# Engineering a nanobody against the chromosome partitioning protein ParB

The target is ParB from Alphaproteobacteria, possibly a single domain of it: MARNEPVQIHEISVDEIYVPAPRRKTLKDAKVEELAEDILENGQLRPIQVRLGKDRYVLIEGYHRLQACMSLGEKIIEAYIVQAKKF

The starting binder is a nanobody: QVKLEESGGGLVQAGRSLRLSCAASEHFDSFEMMGWFRQAPGKERESVAVIDLIDSDKSYADSVKGRFTISRDNAKKTLYLQMNSLKPEDTAVYYCAARPILNLDEVSWGQGTQVTVSS

The two are predicted to dock like this:
Amino acid sequence: MARNEPVQIHEISVDEIYVPAPRRKTLKDAKVEELAEDILENGQLRPIQVRLGKDRYVLIEGYHRLQACMSLGEKIIEAYIVQAKKF
Amino acid sequence: QVKLEESGGGLVQAGRSLRLSCAASEHFDSFEMMGWFRQAPGKERESVAVIDLIDSDKSYADSVKGRFTISRDNAKKTLYLQMNSLKPEDTAVYYCAARPILNLDEVSWGQGTQVTVSS
């Protein structure tokens, strides 16, 4: 049974995505290479997750997919814009 | 586990000022958001002031706008709450809270500091 509420995929510029420093430290080069090969063969299979920040998007999930897309020269990436949990 | 330690509470007369401090065990680069919350006897804990540490954007409860100011000193790993023009209804235990960037489902809380405002 399909959901009634649509989940919207946005195409956003990689230049508008801020990656916080602790998340950048999780980078694994081998995983980026593997995902880049997968993207070339199959396309981007799953959107990343971002939230709105003040003047940019803030990366929530999908750092290796983001890096893989960028390594292939892509300027646009598919993303869900998620609402941060209330603090 | 992140440790947060509040200080600066006490008994003050209405109209006076206090500054609360919250010392963190981790560098603020590790946090997405920090804030001050308060709980009066018999009431639920409520948000007072919050800062988005990524964008330095600040928000306040309506009841404290124009009177309270949240600020930070990254080098000292300390969050502040400047409380001016205090009112008896500001009486509460004040808590410091932080949400880590790498685990947005977990919020760390301090033990609280009592603020009592007498008329």

The site on ParB comprises a loop and helix from Tyr18 to Thr26, strand and loop residues from Arg51 to Ile60, and the tail from Ala84 to Phe87. Numbering is sequential along each chain, not by an antibody scheme, and residues below belong to the nanobody unless marked as the target's. All structures and outcomes here are computed predictions, not measurements.

Each variant is compared with the parent sequence, the best design so far. The first parent has no reliably predicted position on the target.

## 1. L102Y

L102Y comes out about level with the parent sequence in the prediction and is not kept. Neither leucine nor tyrosine at this CDR3 position gives a dependable model of the complex.

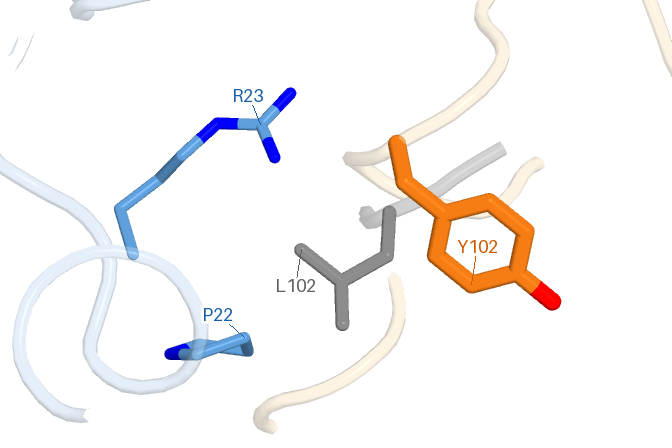
L102Y near target Pro22 and Arg23, with the old side chain gray, the new one orange and target residues blue. Here and below, any dashes link polar atoms that lie close in one sampled model; a bond that most other predictions lack is treated as absent in the text.

## 2. M33N+D55E

M33N+D55E comes out far ahead in the prediction and becomes the parent sequence. The nanobody now has a defined position. In CDR1, Asn33 hydrogen-bonds to the backbone of target Lys85 and rests against target Phe87. In CDR2, Glu55 lies along target Gly53 and Lys54, hydrogen-bonds with the latter and forms a salt bridge with target Arg56. An amide suits exposed backbone and an acid suits a basic loop, so either substitution could be responsible.

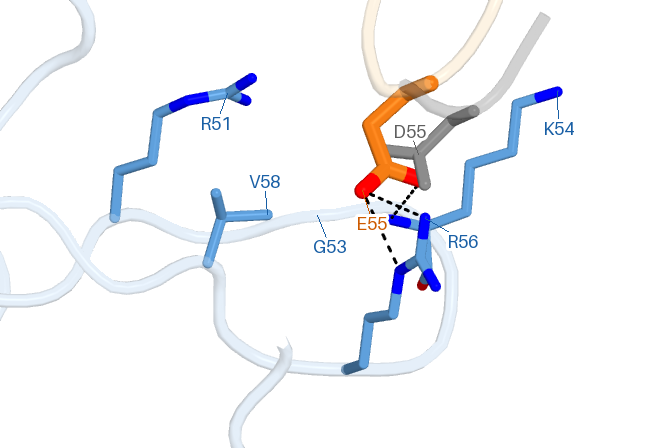
D55E among target Arg51, Gly53, Lys54 and Arg56.

## 3. S30P+R99K+L104I

With S30P+R99K+L104I, the variant falls far behind and can no longer be placed reliably. In the parent, Ser30 grazes target Pro22, Leu104 contacts target Ile60 and Lys85, and Arg99 lies against the target's tail, hydrogen-bonding to its Lys86 backbone. Lysine may not reproduce that bond, or proline may distort CDR1.

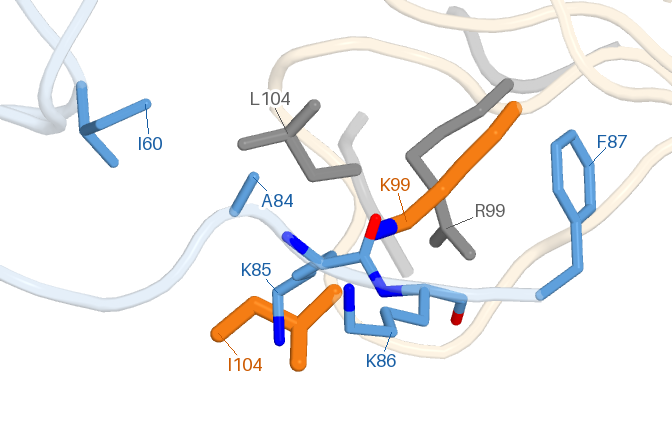
R99K+L104I laid onto the parent's pose, near target Ile60, Lys85, Lys86 and Phe87.

## 4. E32Y

E32Y comes out ahead and is carried forward. In CDR1, Glu32 forms a salt bridge with target Arg51. Tyr32 instead packs against and hydrogen-bonds to that arginine, and also reaches target Lys85, touching it and bonding to its backbone. Elsewhere, Ile54 gains contact with target Pro20 and a backbone hydrogen bond to target Arg56, while Leu104 loses its packing. Tyrosine probably helps because its ring and hydroxyl together engage both strand and tail.

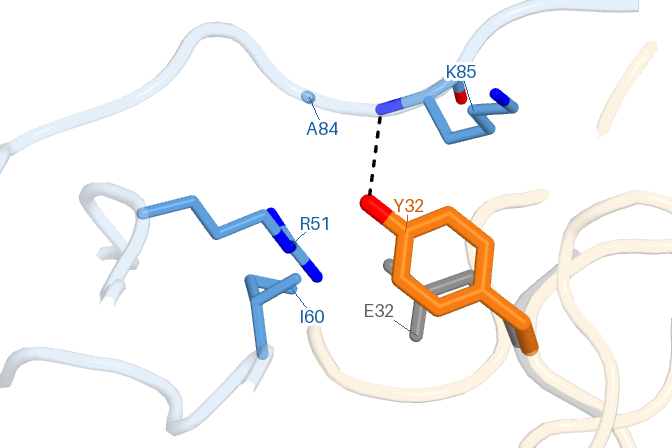
E32Y beside target Arg51, Ile60, Ala84 and Lys85.

## 5. S30E

The prediction puts S30E far behind the parent sequence. Ser30 in CDR1 only brushes target Pro22, yet glutamate here leaves the complex without a trustworthy arrangement. So light a contact does not explain the loss.

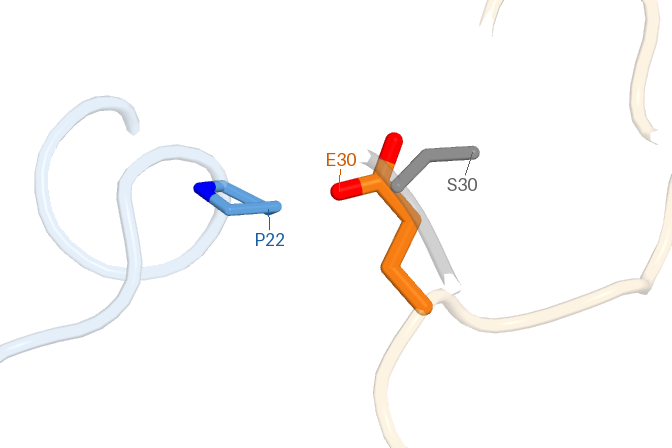
S30E near target Pro22.

## 6. I54T+E55Y

The CDR2 pair I54T+E55Y comes out far behind, with no settled binding mode. In the parent, Ile54 sits against target Tyr18, Pro20 and Val58, while Glu55 pairs with target Arg56. Threonine offers less nonpolar surface and tyrosine has no negative charge, and either loss could matter.

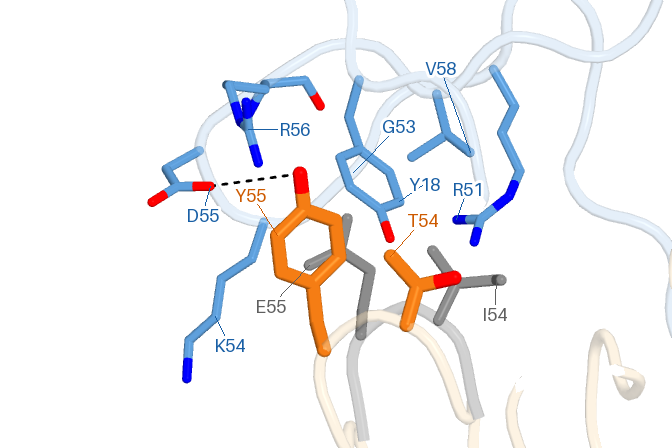
I54T+E55Y with target Tyr18, Lys54, Arg56 and Val58.

## 7. S30E+K58T

S30E+K58T comes out ahead in the prediction, and both substitutions are kept. Glu30 lightly touches target Pro22 and Lys25, bringing an acid near a positive charge. Position 58 in CDR2 makes no lasting target contact as either residue. Because S30E alone falls far behind, K58T evidently changes how it is tolerated. Removing a positive charge might help against this basic site, but the contacts show no mechanism.

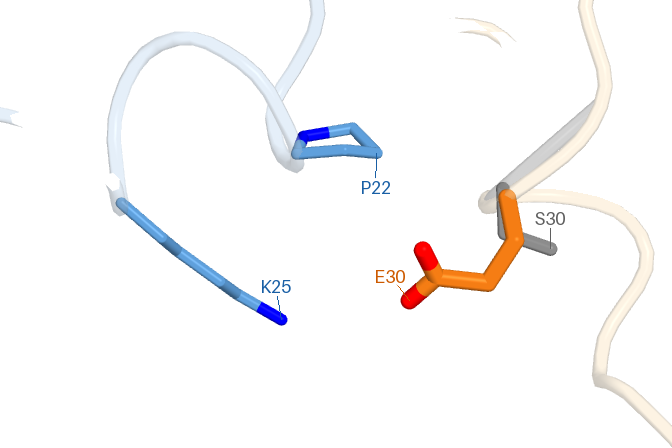
S30E near target Pro22 and Lys25.

## 8. Y32L+E55I+L104F

Y32L+E55I+L104F lands far behind, and its placement becomes uncertain. Leucine cannot make Tyr32's hydrogen bonds to target Arg51 and Lys85, and isoleucine cannot replace Glu55's salt bridge with target Arg56. Those are plausible costs, although phenylalanine might also crowd target Ile60, where Leu104 rests in this parent.

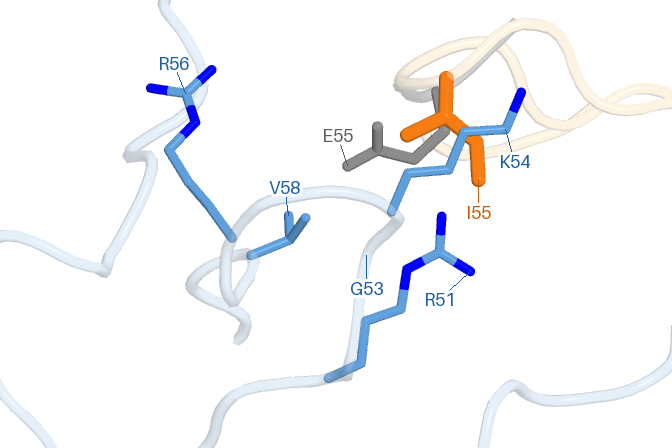
E55I among target Arg51, Gly53, Lys54 and Arg56.

## 9. D29V+A98R+R99H

The variant D29V+A98R+R99H comes out far behind. Positions 29 and 98 remain at the fringe of the interface. His99 packs against target Lys85 and Phe87 but lacks arginine's hydrogen bond to the target Lys86 backbone, perhaps because it is shorter. Ile54 also loses its contact with target Pro20 and its bond to target Arg56, so the cost may be shared between loops.

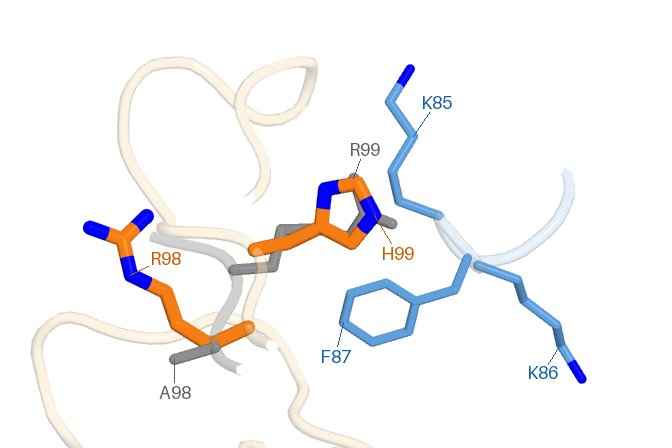
A98R+R99H beside target Lys85, Lys86 and Phe87.

## 10. A98L+I101L

In CDR3, A98L+I101L finishes far behind in the prediction. Leu98, like alanine, scarcely meets target Phe87. Leu101 still covers target Pro20 and Pro22, but its backbone hydrogen bond to target Arg23 disappears, as does Ile54's contact with target Pro20. Extra bulk at 98 or altered branching at 101 may shift the loop.

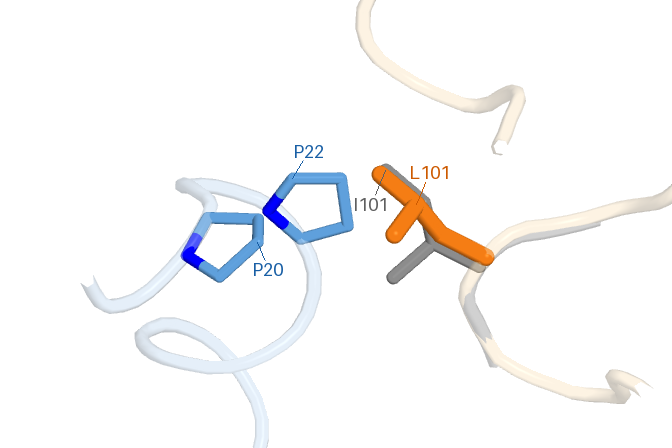
I101L against target Pro20 and Pro22.

## 11. G35R

G35R comes out far behind. Gly35 in CDR1 hardly reaches target Phe87, whereas Arg35 hydrogen-bonds to the backbone of target Lys85. Tyr32 loses its own bond to that backbone and its hold on target Arg51, bonding instead to the target Leu59 backbone. The large side chain appears to displace Tyr32, and added CDR3 packing against target Phe87 does not compensate.

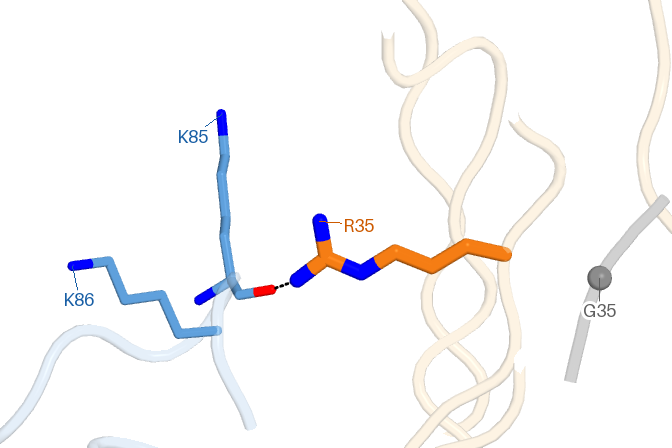
G35R beside target Lys85 and Lys86.

## 12. S56G

S56G comes out roughly even, so the parent sequence stands. Neither residue at this CDR2 position keeps in contact with the target, consistent with a neutral result.

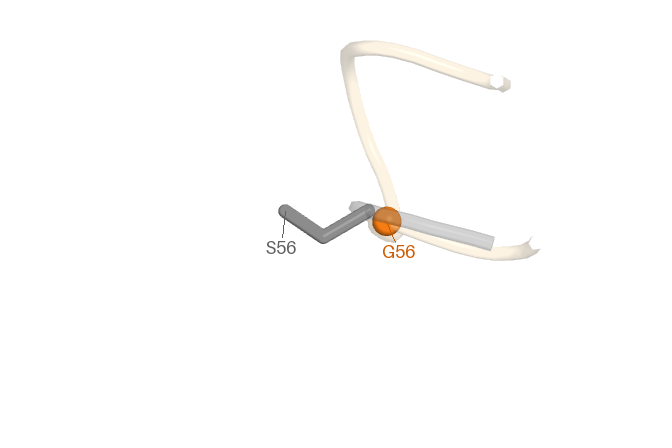
S56G, with no target residue close enough to show.

## 13. G35W+R99L+L104V

The prediction places G35W+R99L+L104V behind. Val104 preserves contact with target Ile60, but Leu99 gives up arginine's hold on the target's tail. Trp35 packs against target Lys85, while Tyr32 loses that residue and its hydrogen bond to target Arg51, turning toward target Pro20, Val58 and Leu59. The resemblance to G35R suggests that bulk at 35 disturbs Tyr32.

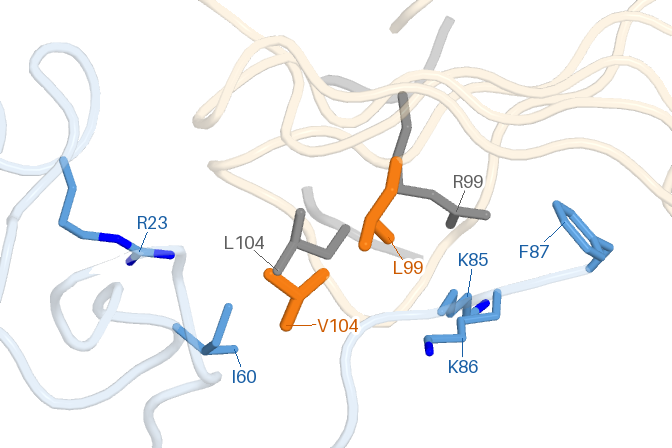
R99L+L104V with target Ile60, Lys85, Lys86 and Phe87.

## 14. F28L+P100L+V107I

F28L+P100L+V107I comes out ahead and becomes the parent sequence. Positions 28 in CDR1 and 100 in CDR3 have no persistent target contact before or after. Ile107 meets target Phe87 as valine does, and Ile54 loses contact with target Pro20. Isoleucine's extra carbon may fit the aromatic ring better, or removing proline may relax CDR3, but the contacts do not single out a cause.

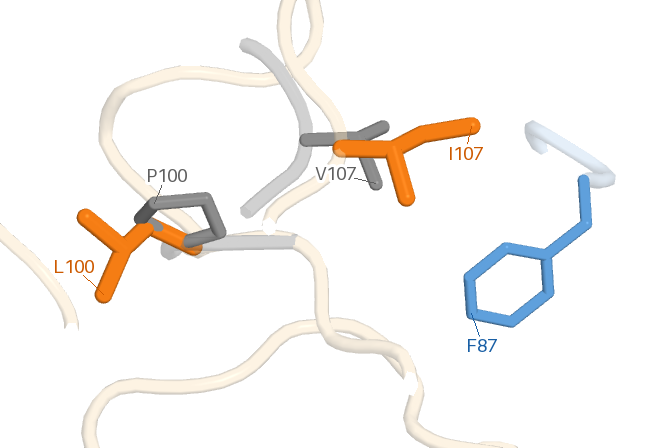
P100L+V107I with target Phe87.

## 15. N33K+D57N+I101L

N33K+D57N+I101L drops far behind in the prediction. Lys33 bonds to the target backbone at Lys86 instead of Lys85, Arg99's bond moves to target Phe87, and Tyr32 loses target Lys85. In CDR2, Asn57 forfeits aspartate's salt bridge with target Lys54. Leu101 retains isoleucine's contacts this time, which points toward the rearranged tail bonds or the more positive charge as the cause.

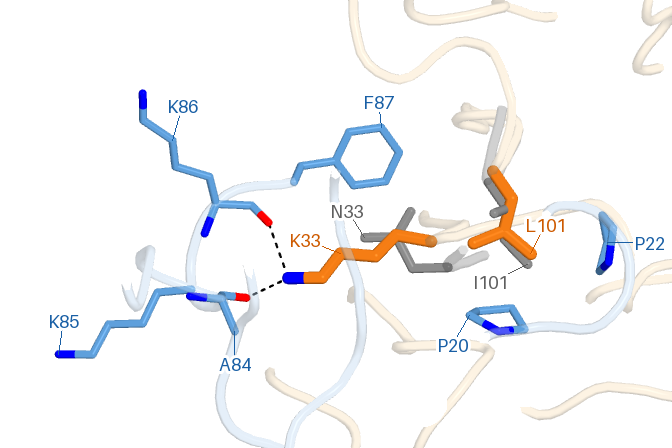
N33K+I101L with target Pro20, Pro22, Lys85, Lys86 and Phe87.

## 16. D52E+I101P

With D52E+I101P, the variant comes out far behind and has no dependable placement. In the parent, Asp52 in CDR2 pairs with target Arg51, and the longer glutamate may fit poorly there. Proline restricts the backbone and lacks an amide hydrogen, which could disrupt the bond from position 101 to target Arg23.

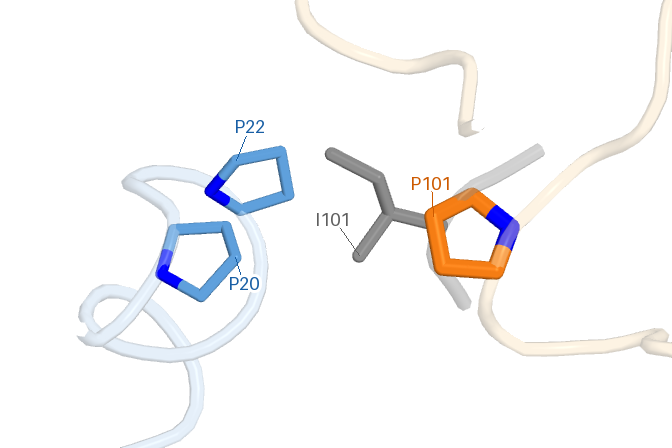
I101P laid onto the parent's pose, near target Pro20 and Pro22.

## 17. L28F+E55D

L28F+E55D, which restores two starting residues, comes out behind. Position 28 still has no stable target contact. Asp55 keeps the salt bridge with target Arg56 and adds one with target Arg51, but hydrogen-bonds to target Lys54 through its side chain rather than its backbone. Glutamate's reach may seat the loop better, although an indirect effect of position 28 is also possible.

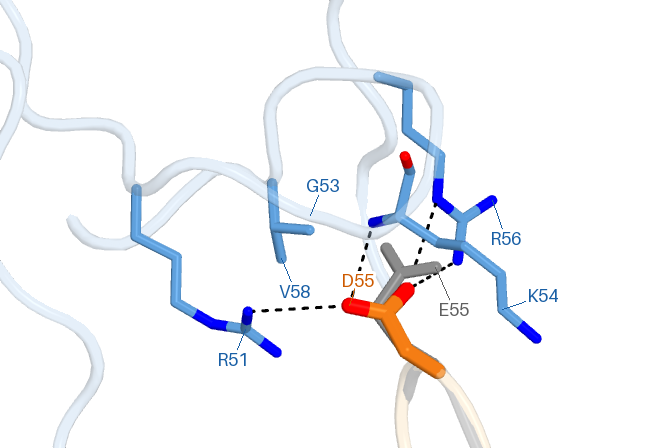
E55D among target Arg51, Gly53, Lys54 and Arg56.

## 18. Y32D+I54A+L104I

Y32D+I54A+L104I comes out far behind in the prediction. Asp32 forms a salt bridge with target Arg51 but no longer reaches target Lys85. Ala54 merely skims target Tyr18 and Val58 and loses the backbone bond to target Arg56. Ile104 gains packing against target Ile60, while Asn33 loses its bond to the target's tail and Arg99's shifts. The smaller side chains at 32 and 54 probably sacrifice too much contact.

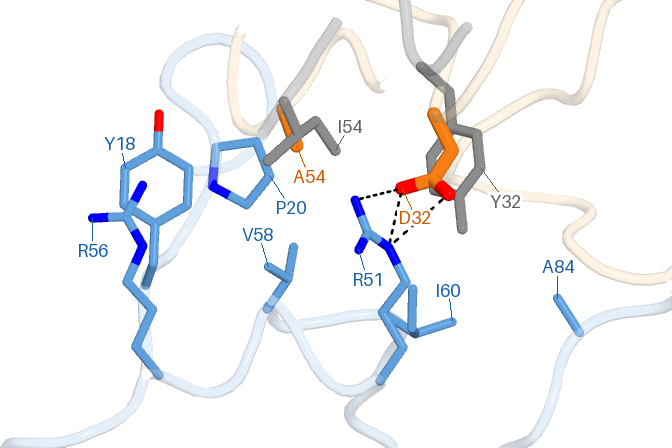
Y32D+I54A with target Tyr18, Pro20, Arg51, Arg56 and Val58.

## The resulting design and its interface

The best design overall is variant 14: QVKLEESGGGLVQAGRSLRLSCAASEHLDEFYNMGWFRQAPGKERESVAVIDLIESDTSYADSVKGRFTISRDNAKKTLYLQMNSLKPEDTAVYYCAARLILNLDEISWGQGTQVTVSS

It carries F28L+S30E+E32Y+M33N+D55E+K58T+P100L+V107I and comes out far ahead of the starting nanobody, with a confidently predicted interface.

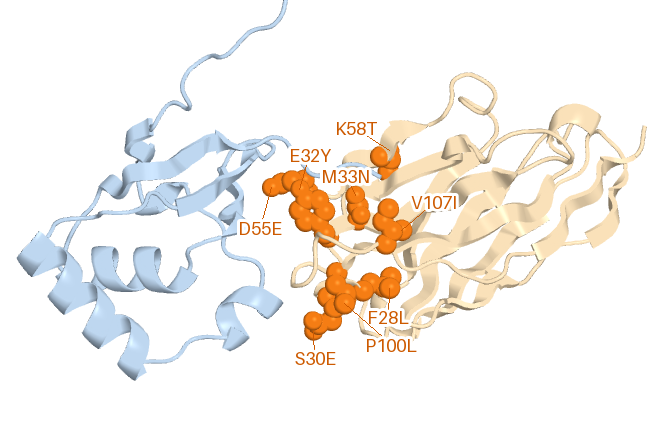
The final complex, with the target pale blue, the nanobody pale orange and its substituted side chains as orange spheres.

The predictions favor acidic side chains facing this target's basic residues: Asp52, Glu55, Asp57 and Glu30 pair with target Arg51, Arg56, Lys54 and Lys25, respectively, although Glu30 is favored only once K58T accompanies it. At position 32 they prefer tyrosine, which spans target Arg51 and Lys85, to an acid. Asn33 and Arg99 supply hydrogen bonds to the backbone of the target's tail, despite the like charge between Arg99 and target Lys85.

Nonpolar side chains cover the rest. Ile54 meets target Tyr18 and Val58, and Ile101 and Leu102 lie along the target's Pro20 to Thr26 segment. Phe37, Val50, Ala97 and Ile107 surround target Phe87.

The predictions disfavor bulk in place of Gly35. They also go against variants that shrink Ile54, remove the charge at 55 or 57, or replace Tyr32, Asn33, Arg99 or Ile101, though that evidence comes from combined substitutions. Overall, they favor keeping the strand and tail contacts together over gaining a new bond at their expense.